# Reading a nanobody interface on a short-chain dehydrogenase

One phenylalanine stands out on the face of the target that this nanobody is modelled to meet: a large, greasy ring on a helix whose other exposed side chains are mostly small. The target is a short chain dehydrogenase family protein from Actinomycetota, from a family of enzymes that typically use NAD(H) or NADP(H).

Target sequence: MELAQKRVLITGASRGIGEALAHAFAGAGATVALVARTEGLLRTLAVELGGSAHIADLSDPGQVATLIDRVEDEVGPIDVLVNNAGIDNSTGALLTRPTTICEK
Starting nanobody: QVQLVESGGGLVQPGGSLRLSCAASGFTISDYLMSWVRQAPGEGFEWVSSILPDGTIYDGDSAKGRFTTSRDDAKNTLYLQMSNLQPEDTGVYYCATLGPRGPRWFEVSWGQGTQVTVSS

That phenylalanine is F25. Near it lie the target's first residues, M1 to L3, and a strand running from V80 to N83. Numbering is sequential along each chain, not an antibody scheme. Structures and outcomes alike are computed, not measured: each effect comes from comparing how a structure prediction model rates the interfaces. Whether any design really binds is unknown.

Each mutant below changes the working design, the best one so far. Try to answer before reading on.

## Three loops over the first helix and strand

Rate L33F in CDR1, P53A in CDR2 and W105H in CDR3, made together, as a modification to the binder's predicted binding.

Result: Beneficial, most likely; the mutant becomes the working design. The start has no reliable modelled pose, so there are no old contacts to compare. In the mutant, binder F33 lies against target L3, A24, F25 and I101, H105 rests on L81 and N83 and hydrogen-bonds to N83, and A53 only grazes C102. A large nonpolar ring plausibly suits the greasy patch around F25, but the three edits can't be credited separately.

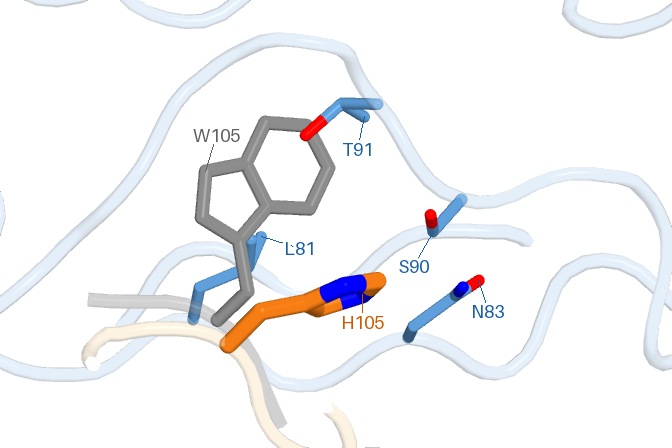
Close-up of W105H, with the old side chain in gray, the new one in orange and target residues, including L81 and N83, in blue. In every panel, a dashed line is a polar contact in that particular model; the text goes by what most predictions agree on, which may be fewer bonds.

If T56A in CDR2 and R101D and R104G in CDR3 went into the binder, would the predicted complex be more or less stable?

Result: About equally stable, by prediction, so the edits are not kept. Positions 56 and 101 have no steady target contact before or after. R104 lies along target L94, L95 and T96, and G104 gives that up. The pose also shifts, and F33 and L98 both leave I101. The contacts don't explain why these losses cost so little.

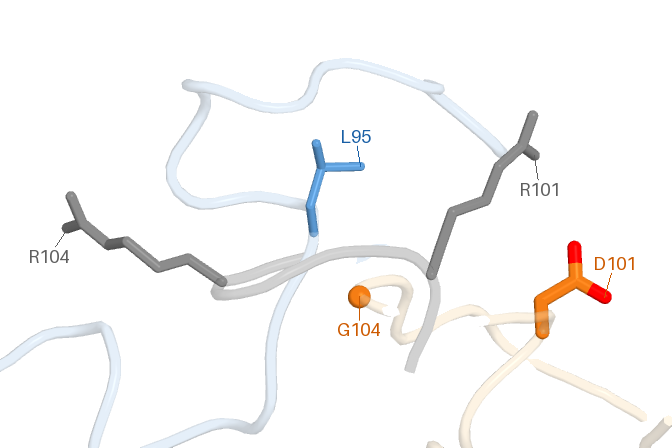
Close-up of R104G and R101D, with target residue L95 drawn.

Is the mutant carrying F106M, E107S and V108F, all in CDR3, worth pursuing for binding?

Result: No, it is predicted to bind worse, and the working design stands. There, F106 makes a backbone hydrogen bond to N83 and rests on P98, E107 just reaches N83, and V108 sits against L21 and N84. The mutant has no dependable pose, so its new contacts can't be read. Phenylalanine may simply be too bulky for valine's place at 108, though any of the three edits could be responsible.

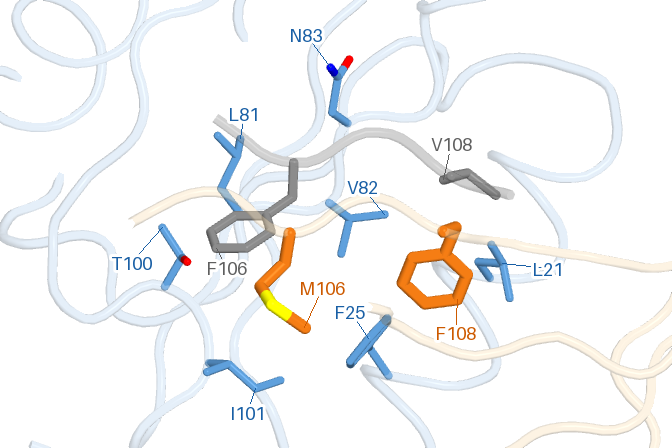
Close-up of V108F and F106M, with target residues including L21, V82 and N83.

## CDR2 beside the target's first residues

Relative to the working design, would L52D in CDR2 be expected to raise or lower binding to the target?

Result: Raise it, most likely, and by a large margin; D52 is carried forward. L52 merely brushes M1 and L3. D52 sits near E2, and two negative charges should repel, so that contact doesn't explain the gain. The rest of the pose shifts, however: D31 forms a backbone-to-backbone hydrogen bond with M1, F33 reaches A28, and L98 settles against M1, while F33 and L98 leave I101. The benefit probably comes through this rearrangement.

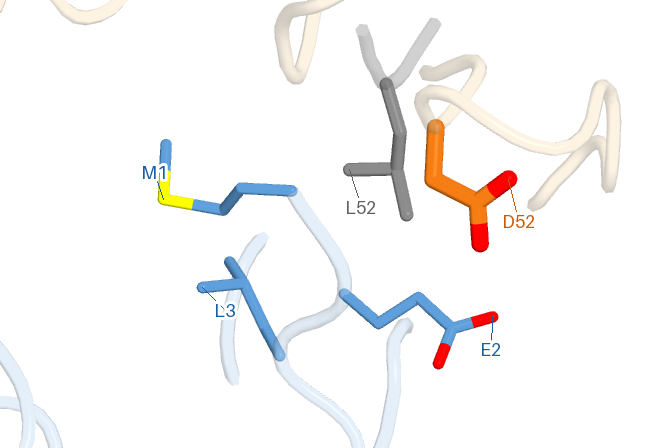
Close-up of L52D, with target residues M1, E2 and L3.

## CDR3 along the strand

Would ordering L98E with S109Y, both in CDR3, give me a better binder than I have now?

Result: No, a much worse binder, by prediction; neither edit is kept. In the working design L98 is tucked against M1, F25 and V82, while S109 has no steady target contact. The mutant gives no trustworthy pose. A charged glutamate is likely a poor match for those nonpolar neighbors, but S109Y came along with it and can't be ruled out.

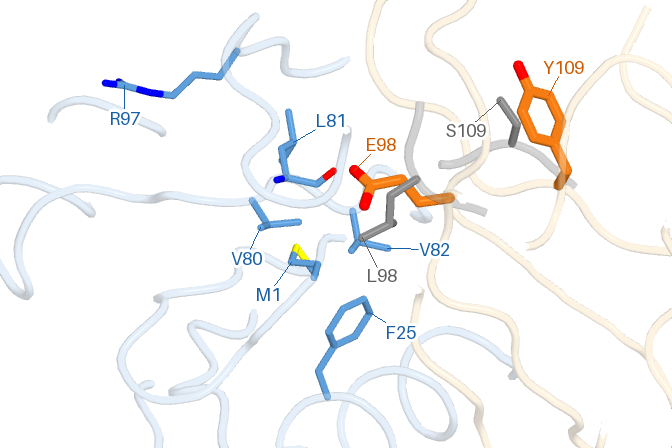
Close-up of L98E and S109Y, with target residues including M1, F25 and V82.

Do A96V and F106I, both in CDR3, improve predicted binding to the target?

Result: No, they are predicted to make it far worse, and the working design stays. V96 sits more firmly on I17 and L21 than A96 did. I106, though, leaves M1 and V80 for I101 and loses the backbone hydrogen bonds that F106 makes to L81 and N83. The pose shifts, and R104 loses its contact with D79 and its backbone bond to L81. Losing the hold on the strand is a likely part of the cost, though the edits aren't separated.

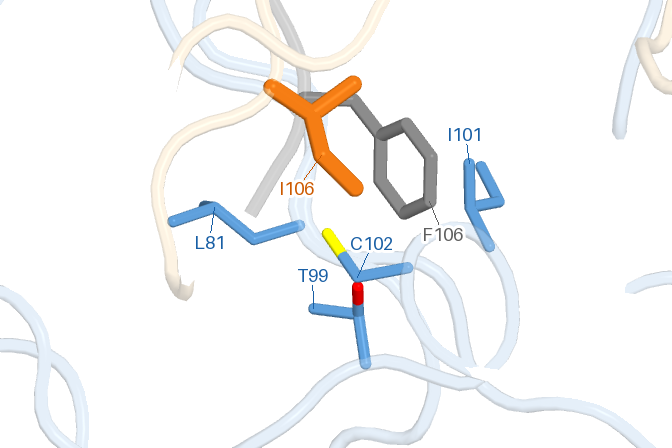
Close-up of F106I, with target residues L81, T99, I101 and C102.

Rate V108Q in CDR3, on its own, as a modification to the binder's predicted binding.

Result: Harmful, most likely, and severely so; V108 stays. Q108 still touches L21 and N84, but V108's backbone hydrogen bond to N83 is gone. The pose shifts too, and R104 comes away from D79. Glutamine's polar side chain probably suits L21 less well than valine does.

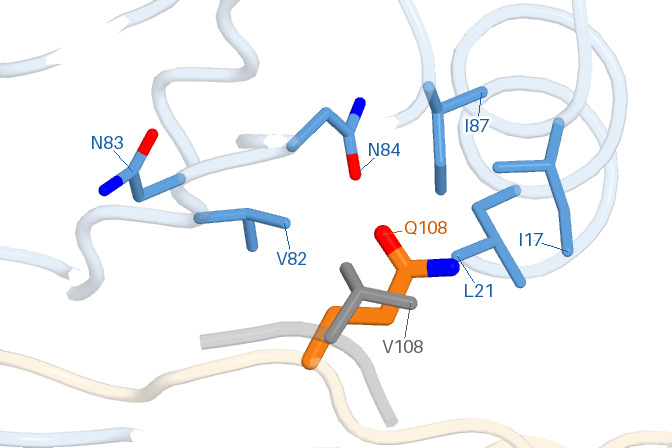
Close-up of V108Q, with target residues including L21, N83 and N84.

If F106S in CDR3 went into the binder alone, would the predicted complex be more or less stable?

Result: Much less stable, by prediction, so F106 is retained. F106 covers M1 and V80 while its backbone bonds to L81 and N83. S106 only skims V80 to N83 and keeps none of those hydrogen bonds, and H105 loses its contact with L81. Serine is probably too small to cover what the ring covered.

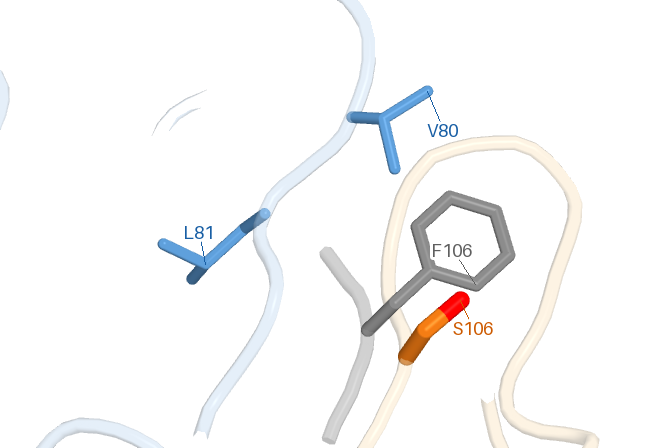
Close-up of F106S, with target residues V80 and L81.

Is the mutant with A53Y in CDR2 plus L98G and S109D in CDR3 worth pursuing for binding?

Result: No, it is predicted to bind far worse, and nothing is kept. A53 rests on M1 and L98 on M1, F25 and V82, while S109 touches nothing steadily. The mutant's pose is too uncertain to read. Glycine has no side chain to cover F25, which may contribute, but three edits changed at once.

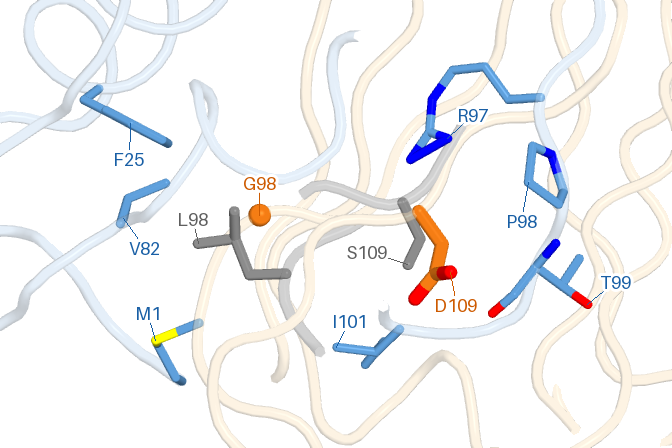
Close-up of L98G and S109D, with target residues including M1, F25 and V82.

Relative to the working design, would G99I with F106Y, both in CDR3, be expected to raise or lower binding?

Result: Raise it, most likely, and both edits are carried forward. Position 99 has no steady target contact either way, and Y106 keeps every contact F106 had. The visible change is at R104, which gives up D79, forms a salt bridge with E72, hydrogen-bonds through its side chain to the backbone of I78, and rests on L81. That pairing of opposite charges probably helps, but which edit prompts it is unclear.

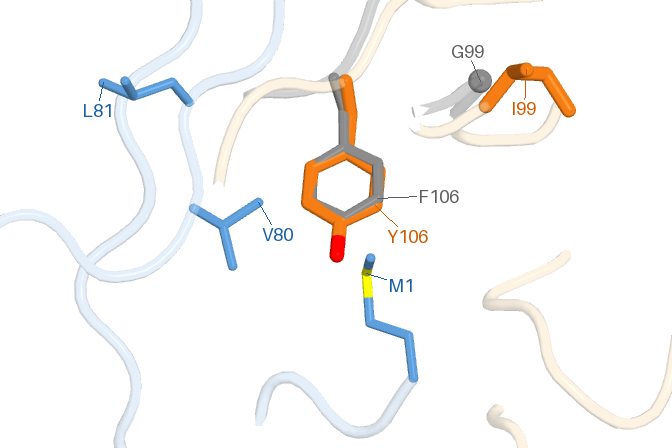
Close-up of F106Y and G99I, with target residues M1, V80 and L81.

## Helix, strand and the loops between

Would ordering S35F in CDR1 with Y106E and V108D in CDR3 give me a better binder?

Result: No, a far worse binder, by prediction; the working design holds. F35 now leans on L21, which S35 only grazed, and E106 keeps Y106's contacts. D108 still meets L21 and N84, but swaps the backbone bond to N83 for side-chain hydrogen bonds to the backbone of A85 and G86. V37 also leaves I17. A negative charge beside L21 is a plausible problem, though not an isolated one.

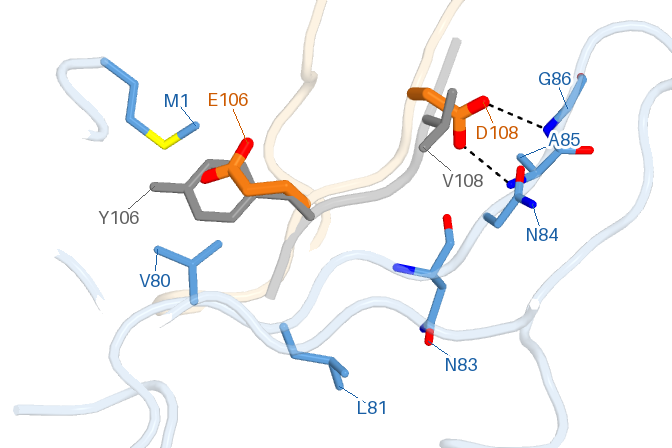
Close-up of Y106E and V108D, with target residues including M1, L81, N83 and A85.

Do Y58L in CDR2 and V108L in CDR3 improve predicted binding to the target?

Result: No, they are predicted to make it worse, and neither is kept. L58 still covers G27 and A28, as Y58 did. L108 still meets L21 and N84 and keeps the backbone bond to N83. The listed contacts don't explain the loss.

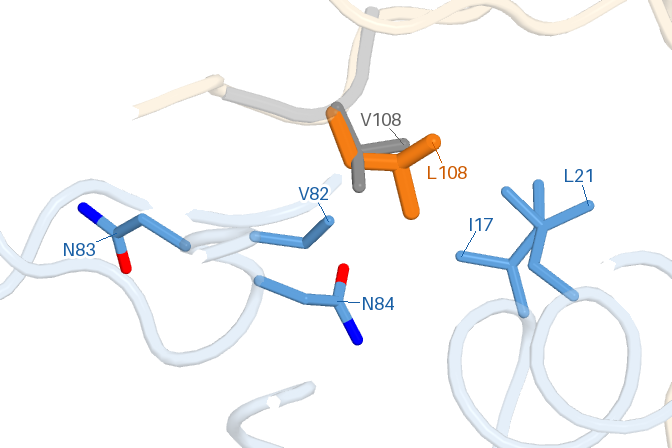
Close-up of V108L, with target residues including L21, N83 and N84.

Rate Y32L in CDR1, S50Q in CDR2 and R104N in CDR3 as a joint modification to predicted binding.

Result: Harmful, most likely, and strongly so; all three are dropped. Q50 gains contact with A24 and a side-chain hydrogen bond to its backbone, while L32 loses a light touch on M1. N104 keeps only the backbone bond to L81. The pose shifts, costing D31 its bond to M1 and F33 its contact with A28. Uncharged asparagine can't replace the salt bridge to E72, a likely part of the loss.

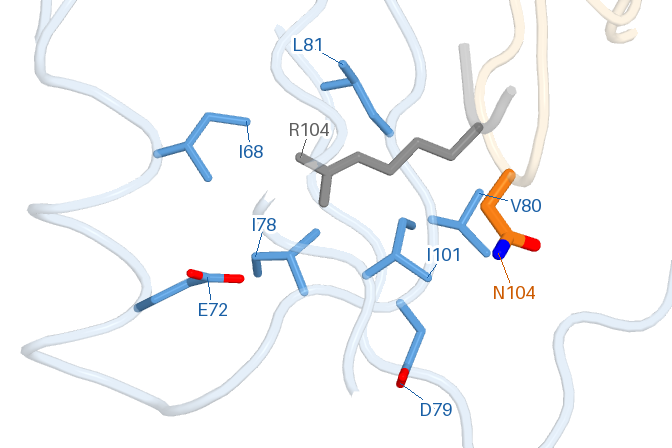
Close-up of R104N, with target residues including E72, I78 and L81.

If F33Y and S35R in CDR1 and A96G in CDR3 went in together, would the predicted complex be more or less stable?

Result: Much less stable, by prediction, so the working design remains. There, F33 lies against M1, L3, A24, F25 and A28, S35 lightly touches L21 and A24, and A96 does the same with I17 and L21. The mutant has no dependable pose. A large, charged arginine may fit poorly where small S35 sat, but the edits can't be told apart.

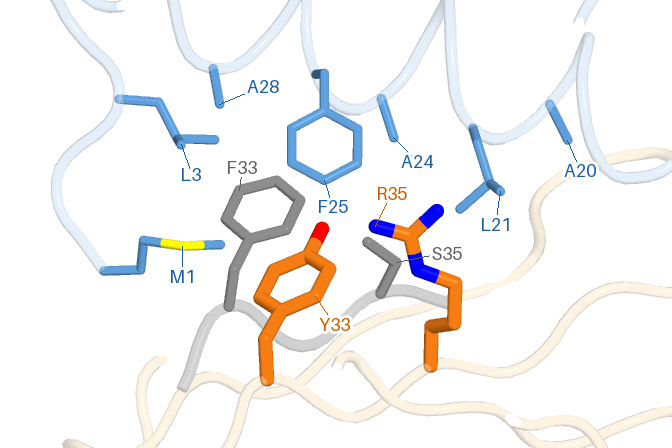
Close-up of F33Y and S35R, with target residues including L21, A24 and F25.

Is the mutant with S50D in CDR2 and Y106V in CDR3 worth pursuing for binding?

Result: No, it is predicted to bind worse, and neither edit is kept. V106 keeps its neighbors and backbone bonds and adds V82, and D50 rests on A24. Elsewhere F33 leaves A28, V37 leaves I17 and W47 leaves A20. Those losses on the helix may outweigh the local gains, but the contacts don't show which edit causes them.

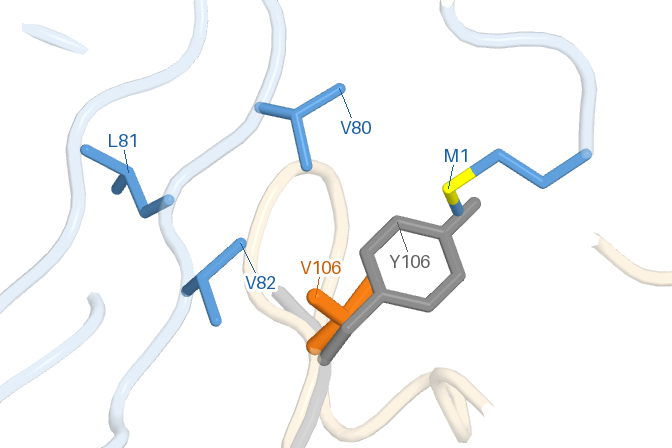
Close-up of Y106V, with target residues M1, V80, L81 and V82.

Relative to the working design, would Y106R in CDR3, alone, be expected to raise or lower binding?

Result: Neither; it would likely leave binding unchanged, so Y106 stays. R106 still covers M1 and keeps both backbone bonds, to L81 and N83, but it leaves V80. R104 picks up D79. Arginine's long side chain can apparently stand in for the ring here.

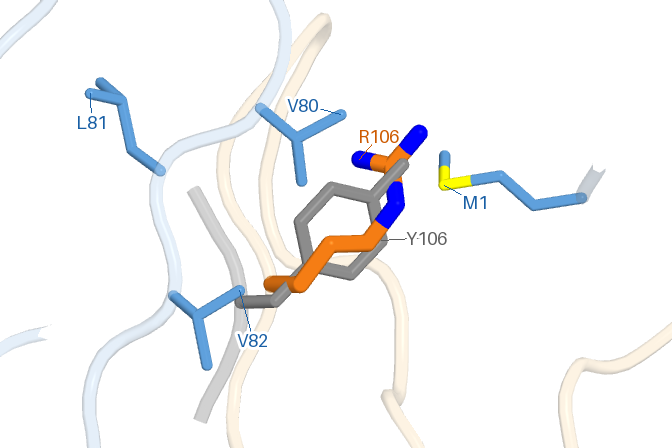
Close-up of Y106R, with target residues M1, V80, L81 and V82.

## The complete interface

The overall best is the mutant that brought in G99I and F106Y. It also carries L33F, L52D, P53A and W105H, and it is predicted to be far better than the start, with a confident modelled interface.

Final design: QVQLVESGGGLVQPGGSLRLSCAASGFTISDYFMSWVRQAPGEGFEWVSSIDADGTIYDGDSAKGRFTTSRDDAKNTLYLQMSNLQPEDTGVYYCATLIPRGPRHYEVSWGQGTQVTVSS

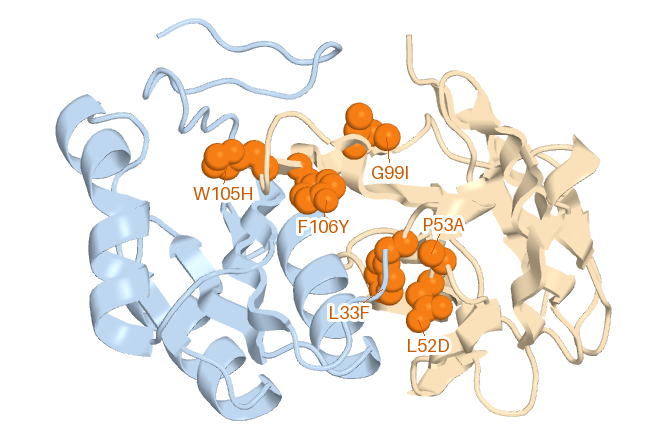
The whole final complex, with the target in pale blue, the binder in pale orange and the side chains that differ from the start as orange spheres.

## What this target wants from a binder

The predictions favor nonpolar side chains around F25: phenylalanine at 33 and leucine at 98. Tyrosine at 33, and glutamate or glycine at 98, appear only in losing mutants, always with other edits.

Along the strand, position 106 should cover M1 and keep its backbone bonds to L81 and N83. Tyrosine and arginine do so about equally well, while serine alone costs a great deal. Position 108 favors valine: glutamine alone is strongly unfavorable, and phenylalanine, aspartate and leucine all sit in losing combinations.

Arginine at 104 can pair with E72, and asparagine there belongs to a badly losing mutant. Glycine was neutral, but in an earlier pose without that pairing. Aspartate at 52 is clearly favored by itself, although its closeness to E2 doesn't say why.

Keep tyrosine at 58 and small residues at 35, 50, 53 and 96, with more caution, since the evidence comes only from combined edits. Framework residues V37, F45, W47 and W110 also rest on the target, mostly on its first helix, and were never changed. Above all, avoid placing charge against the greasy patch or giving up the backbone bonds to the strand.